How does a nanobody get a grip on a surface that mixes charged side chains, exposed backbone and nonpolar patches? This site on the archaeal UPF0235 protein GX369_00725 spans a helix, strands and neighbouring loops. A binder has to cover the nonpolar parts while giving the polar groups something in return for the water they lose.

The target sequence: MALSTVLRTVQGGTEIDIMVTPNAKEPSIGEVDEWRHRLAIKVRAVPSEGRANREVCKLLQDILGQKVEILRGALDRHKTIMVPLEEDEVREKLEEALAQRR

The starting nanobody: DVQLVESGGGLVQPGGSLRLSCAASGRIDSLHMTGWFRQAPGKEREFIGAIGLLFGITYYALSEYGRFTISRDNSKNTLYLQMNSLRPEDTAVYYCAASDVFAVDAPEAYDYWGQGTLVTVSS

Here is the predicted structure of the unmutated complex.
């Protein structure tokens, strides 16, 4: 399953590897980049990394039902997100979100 | 609502150290991020560092180069800024900030601000 390549179980939760794309009309979850093993996330913000980070974390919080933090890559479009949920629950919620966007 | 109160500012000699405190009170259960900014006269507000309240991950402005350390006492809801090797250019009003959502270095992403505490570094 493509999502299994972007998720990692760690102590305290799950890591999610993402790739942020700016200049979208609305924040949205995109597809898994199979080569880079990152989940694409589109955001509106371009001028500020803080605003982009806020959009990413808000989108993922809405999908996952839990606050998230950026573990690595806060100033990079390649980020790792940390969430205090089991990997299976994260996968289910992301799959649901991807199915709804089709 | 959230109130933030900074303390610990004052006059210090170059090369000295100072520890700032920021006590948070009110509806603090919703907070996600808290951090420190500073503003020197005639300059824009500058990010120093922040800490996430969920995992305790810290973020620092690259320009600080290890002189400043952010920490938090969760039991007292108090954020600290330890400043070492102070220089005259560190003279500024230091602000504590907090947000209900994830935020790092953008001041517009923080919803709550303290009134600030003045740090003067002068011989």

Numbering runs sequentially along each chain, rather than by an antibody scheme. All structures and binding outcomes here come from computer prediction, not measurement.

At the start, the binder's CDR1 loop meets target Lys67 and Val68, CDR2 lies along the strand around target Glu69, and CDR3 faces the helix. Each variant is made from, and compared with, the best design so far, called the baseline.

## Positions 32 and 106

Binder His32, in CDR1, rests against target Lys67 and hydrogen-bonds to the Val68 backbone, while binder Ala106, in CDR3, touches target Gly50. Would a variant with His32 to Val and Ala106 to Arg outcompete the baseline? No, it is predicted to lose by a wide margin.

No reliable bound arrangement emerges. Valine may be too short or arginine too bulky, but their effects cannot be separated.

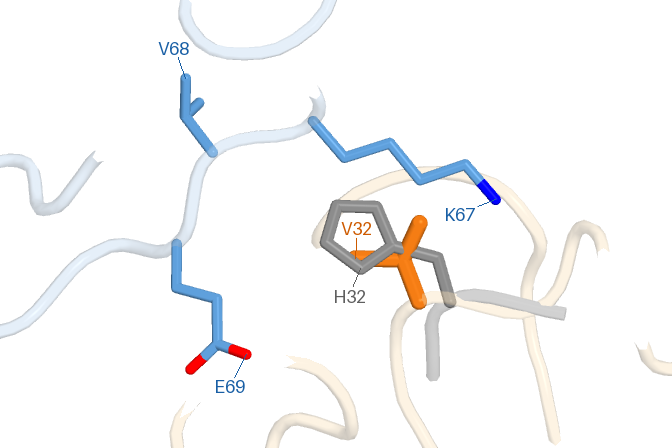
His32 to Val near target Lys67, Val68 and Glu69, with the old side chain gray, the new one orange and target residues blue. Here and below, any dashes link polar atoms that lie close in one sampled model; the discussion ignores those that don't recur across predictions.

## Tyrosine at 32

Should His32 to Tyr, which enlarges the ring touching target Lys67, be a priority when choosing binders to make? There is no particular reason: predicted binding is about the same, and the baseline stays.

Tyrosine keeps the hydrogen bond to target Val68 and leans on both Lys67 and Val68, apparently doing much the same job as histidine.

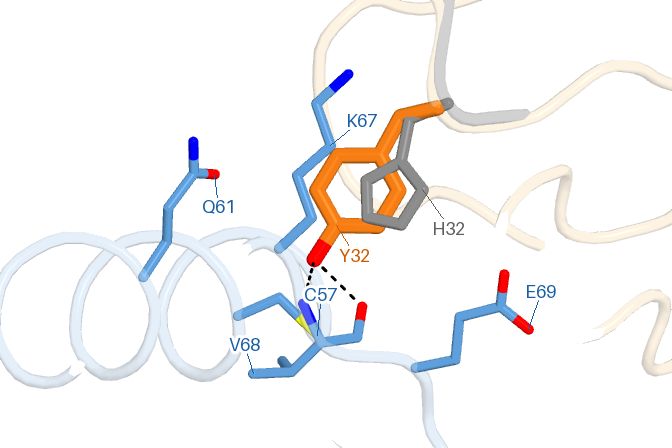
His32 to Tyr beside target Lys67, Val68 and Glu69.

## Phenylalanine at 32

His32 to Phe keeps a ring but removes the atoms that hydrogen-bond to target Val68. Does it impair binding? No, predicted binding improves, and Phe32 joins the baseline.

The ring lies against target Lys67 and Glu69. Binder Ile57 and Ala109 gain contact with target Glu69 and Arg54 respectively, while binder Ala106 leaves target Gly50. Covering the carbon stems of charged side chains may be worth more than the lost bond.

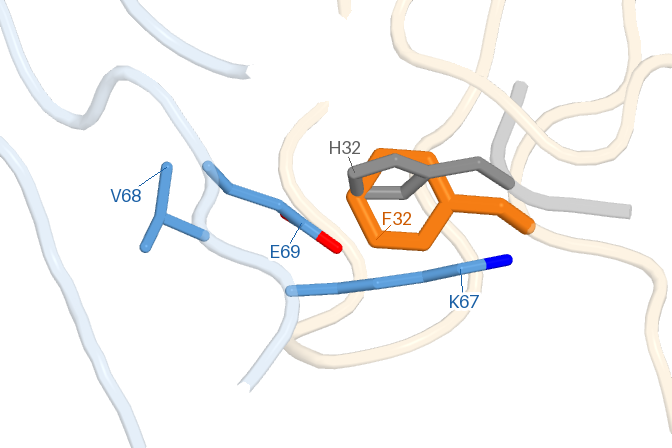
His32 to Phe beside target Lys67, Val68 and Glu69.

## Positions 32 and 54

Binder Phe32 and CDR2's Leu54 both touch target Lys67 and Glu69, and the leucine also reaches target Pro84. Is binding gained or reduced with Phe32 to His plus Leu54 to Asp? It is sharply reduced in the prediction.

The complex cannot be modelled with confidence. Histidine undoes the previous gain, and aspartate plausibly adds a penalty by bringing negative charge next to target Glu69.

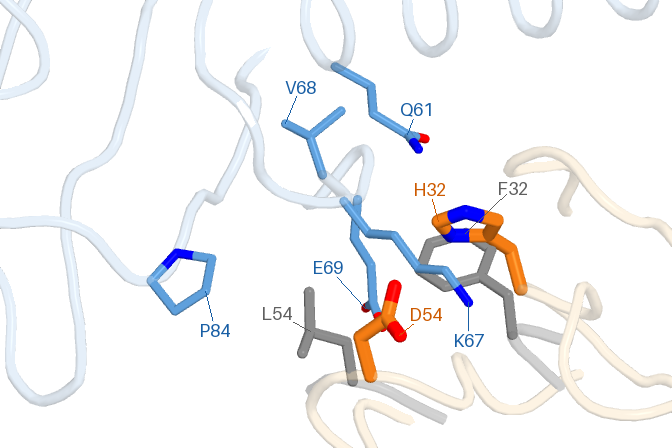
Leu54 to Asp and Phe32 to His near target Lys67, Glu69 and Pro84.

## Positions 55 and 109

In CDR2, binder Phe55 nestles against target Glu69, Met82, Val83 and Pro84. In CDR3, Ala109 touches target Arg54. Would Phe55 to Lys with Ala109 to Glu beat the baseline? No, this variant is expected to fall far behind.

Both new charges look complementary on paper, yet the binder finds no dependable placement. Losing the ring from a largely nonpolar patch is a plausible cause, though this pair cannot establish it.

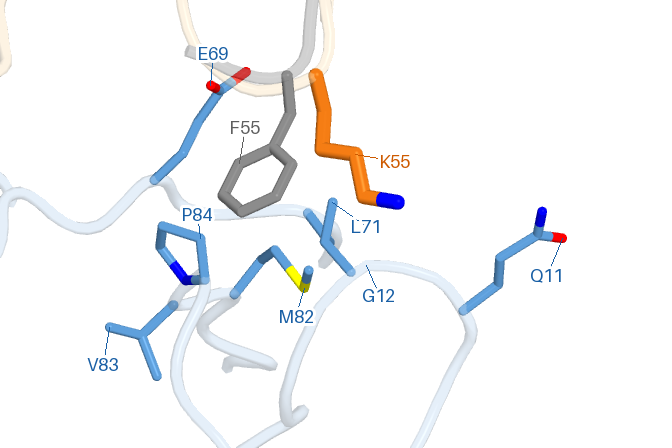
Phe55 to Lys near target Glu69, Met82, Val83 and Pro84.

## Tryptophan at 100

Binder Asp100, in CDR3, makes a backbone hydrogen bond with target Lys67. Does Asp100 to Trp deserve priority? No, predicted binding falls steeply.

Tryptophan only grazes that lysine. The edit probably gives up a polar contact and a favorable charge without finding a surface for the large ring.

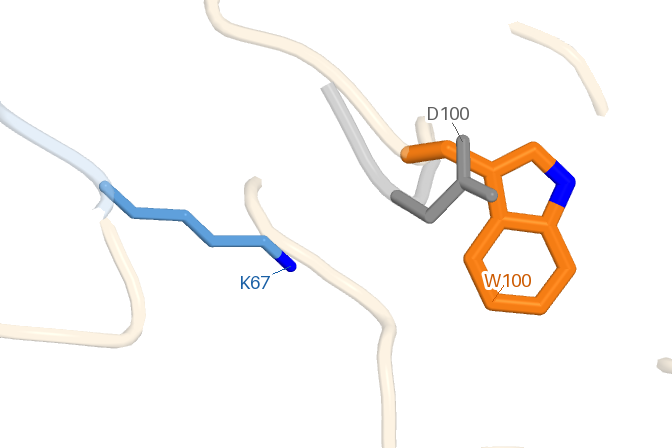
Asp100 to Trp beside target Lys67.

## Tyrosine at 104

Binder Val104, also in CDR3, has no consistent contact with the target. Does Val104 to Tyr harm binding? No, it brings a large predicted improvement and is carried forward.

Tyrosine reaches target Gly50 and Asn53 on the helix. Glycine has no side chain, so it likely leaves a flat spot where a ring can settle. Elsewhere, binder Ile57 gains a backbone hydrogen bond to target Glu69, and binder Phe102 replaces Ala109 against target Arg54.

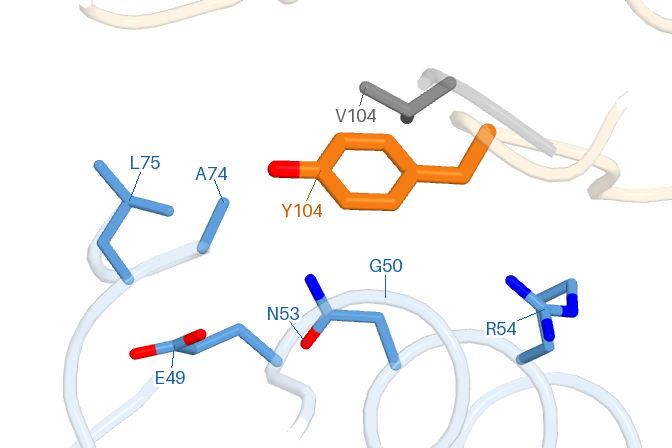
Val104 to Tyr near target Gly50, Asn53, Ala74 and Leu75.

## Positions 102 and 104

Binder Phe102 covers target Asn53, Arg54, Cys57 and Ile70, next to binder Tyr104 on the helix. Do Phe102 to Ser and Tyr104 to Thr together raise or lower binding? They lower computed binding greatly.

No trustworthy complex results. Small polar side chains presumably cannot cover what the rings did, although each edit's share of the loss is unknown.

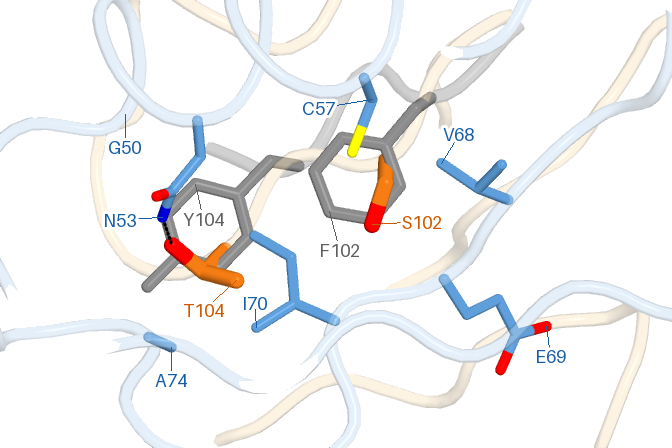
Phe102 to Ser and Tyr104 to Thr near target Gly50, Asn53, Cys57 and Ile70.

## Positions 32 and 54 again

In the current baseline, binder Phe32 touches target Lys67 and Glu69, while binder Leu54 touches target Pro84 and makes a backbone hydrogen bond to Glu69. Would Phe32 to Tyr with Leu54 to Ile outcompete it? Yes, the prediction says it would, and both edits are kept.

Tyrosine restores the hydrogen bond to target Val68, and isoleucine fits against target Lys67, Glu69 and Pro84. Backbone hydrogen bonds appear from binder Ser30 and Leu31 to target Lys67, and from binder Leu53 to target Glu69. The two loops may seat better together, but neither edit can claim the gain alone.

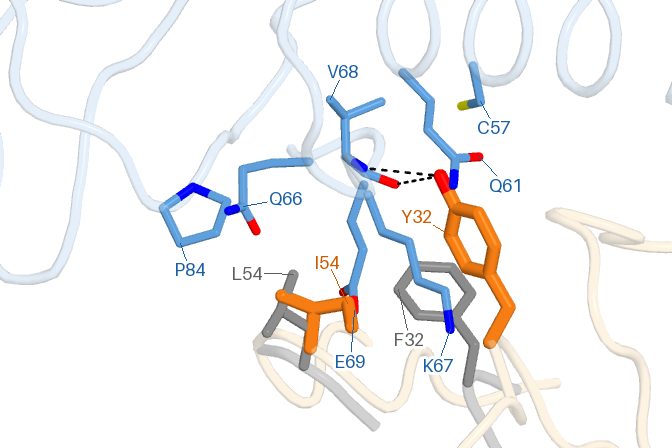
Leu54 to Ile and Phe32 to Tyr near target Lys67, Val68, Glu69 and Pro84.

## Positions 55 and 108

Binder Phe55 still covers the target patch from Met82 to Pro84, whereas CDR3's Glu108 makes no lasting contact. Is Phe55 to Val plus Glu108 to Tyr worth prioritizing? No, modelled binding drops a long way.

Valine keeps target Glu69 and Met82 but misses Val83 and Pro84, and the new tyrosine meets target Arg54. The uncovered patch is a likely cause, though the tyrosine could contribute.

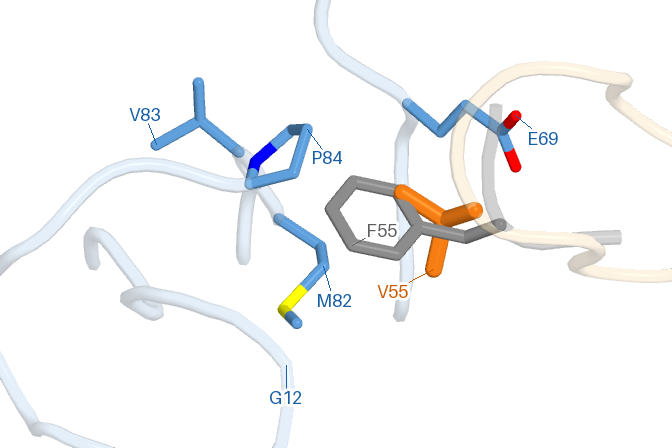
Phe55 to Val near target Glu69, Met82, Val83 and Pro84.

## Glutamate at 31

Binder Leu31, in CDR1, has a backbone hydrogen bond to target Lys67. Does Leu31 to Glu impair binding? Yes, predicted binding is badly impaired.

Glutamate forms a salt bridge with that lysine, but binder Ser30 loses its bond to it, and binder Tyr32 loses both its contact with target Lys67 and its bond to Val68. An exposed ion pair seems poor compensation for disturbing these neighbours.

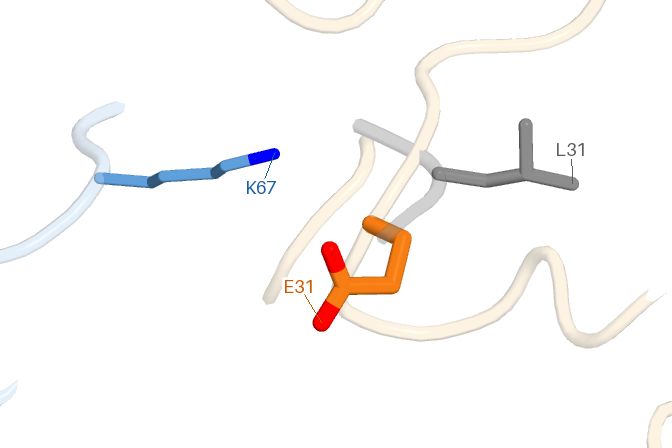
Leu31 to Glu beside target Lys67.

## Positions 105 and 108

In CDR3, binder Asp105 just brushes target Gly50, and binder Glu108 has no regular partner. Is binding gained or reduced with Asp105 to Tyr and Glu108 to Tyr? It is predicted to be much reduced.

Tyr105 hydrogen-bonds to the backbone of target Glu49 and Gly50, and Tyr108 to target Arg51. Meanwhile, binder Leu31, Phe102 and Ala109 lose contacts with target Lys67, Glu69 and Arg54 respectively. The new rings may pull the binder from its seat, or the lost negative charges may matter near the arginines.

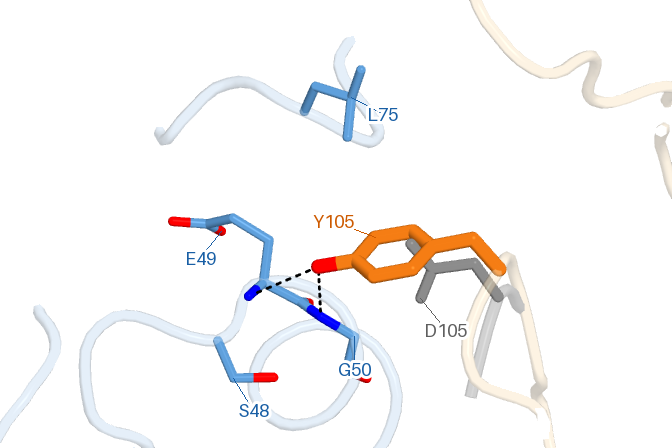
Asp105 to Tyr near target Ser48, Glu49, Gly50 and Leu75.

## Lysine at 55

Phe55 to Lys now comes alone, replacing the ring that touches target Glu69, Met82, Val83 and Pro84. Would it win against the baseline? No, it is expected to lose heavily.

The binder again has no convincing placement, and this time the one edit is responsible. The patch appears to need broad nonpolar cover more than a charge partner for target Glu69.

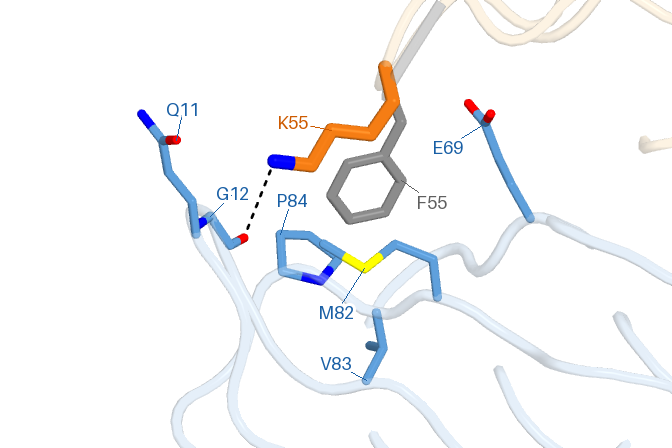
Phe55 to Lys beside target Gly12, Glu69, Met82, Val83 and Pro84.

## Leucine at 109

Binder Ala109 sits against target Arg54. Should Ala109 to Leu move up the list of binders to make? No, predicted binding falls.

Leucine touches the same arginine, while binder Leu31 and Ile57 lose backbone hydrogen bonds to target Lys67 and Glu69. The extra bulk may tilt the binder away from the strand.

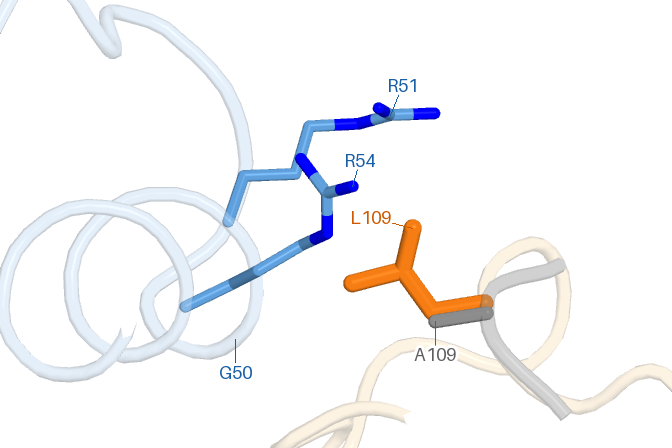
Ala109 to Leu near target Gly50, Arg51 and Arg54.

## Asparagine at 56

Binder Gly56, in CDR2, makes only glancing contact with target Glu69. Does Gly56 to Asn weaken binding? No, computed binding is essentially unchanged, and the baseline keeps glycine.

Asparagine is similarly remote from the target, so it probably has little to add or disrupt.

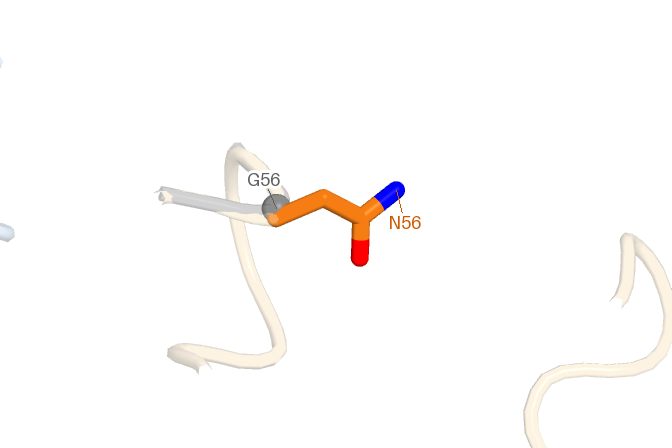
Gly56 to Asn, with no target residue close enough to draw.

## Serine at 32

Binder Tyr32 lies against target Lys67 and Val68 and hydrogen-bonds to the latter's backbone. Does binding rise or fall with Tyr32 to Ser? It falls sharply in the prediction.

Serine only skims target Gln61, Lys67 and Glu69. CDR3 picks up helix contacts, but binder Ile57 loses its bond to target Glu69, and binder Tyr59 leaves target Ala74. A hydroxyl seems of little use here without the reach and surface of a ring.

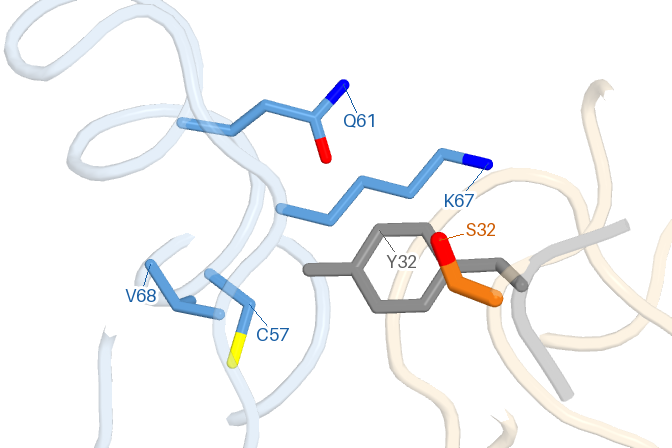
Tyr32 to Ser near target Cys57, Gln61, Lys67 and Val68.

## What this target wants

The best design carries His32 to Tyr, Leu54 to Ile and Val104 to Tyr. Its interface is confidently modelled, and it is predicted to bind far better than the start.

Its sequence: DVQLVESGGGLVQPGGSLRLSCAASGRIDSLYMTGWFRQAPGKEREFIGAIGLIFGITYYALSEYGRFTISRDNSKNTLYLQMNSLRPEDTAVYYCAASDVFAYDAPEAYDYWGQGTLVTVSS

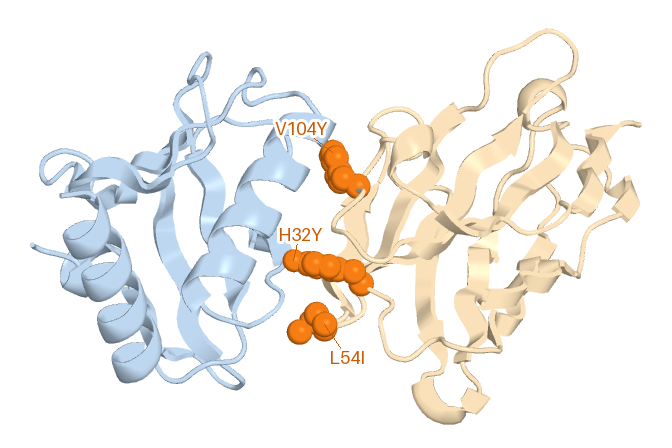
The whole final complex, with the target pale blue, the binder pale orange and side chains that differ from the start as orange spheres.

The predictions favor well-placed rings around a set of backbone hydrogen bonds to target Lys67 through Ile70. Binder position 32 suits phenylalanine or tyrosine against target Lys67, with tyrosine favored in combination with Ile54. Binder position 54 suits a branched nonpolar side chain near target Pro84, and 55 a phenylalanine over target Met82 to Pro84.

On the helix side, the predictions favor keeping binder Phe102, though it is never edited alone, and placing tyrosine at 104, which in the final complex touches target Gly50, Ala74 and Leu75. They also favor leaving binder Leu31 and Asp100 in place and keeping 109 small, while 56 tolerates asparagine.

They argue against shrinking the interface rings, adding charge at binder positions 31, 55 and probably 54, and adding bulk to CDR3 indiscriminately. A new salt bridge or hydrogen bond is best judged together with the contacts it displaces.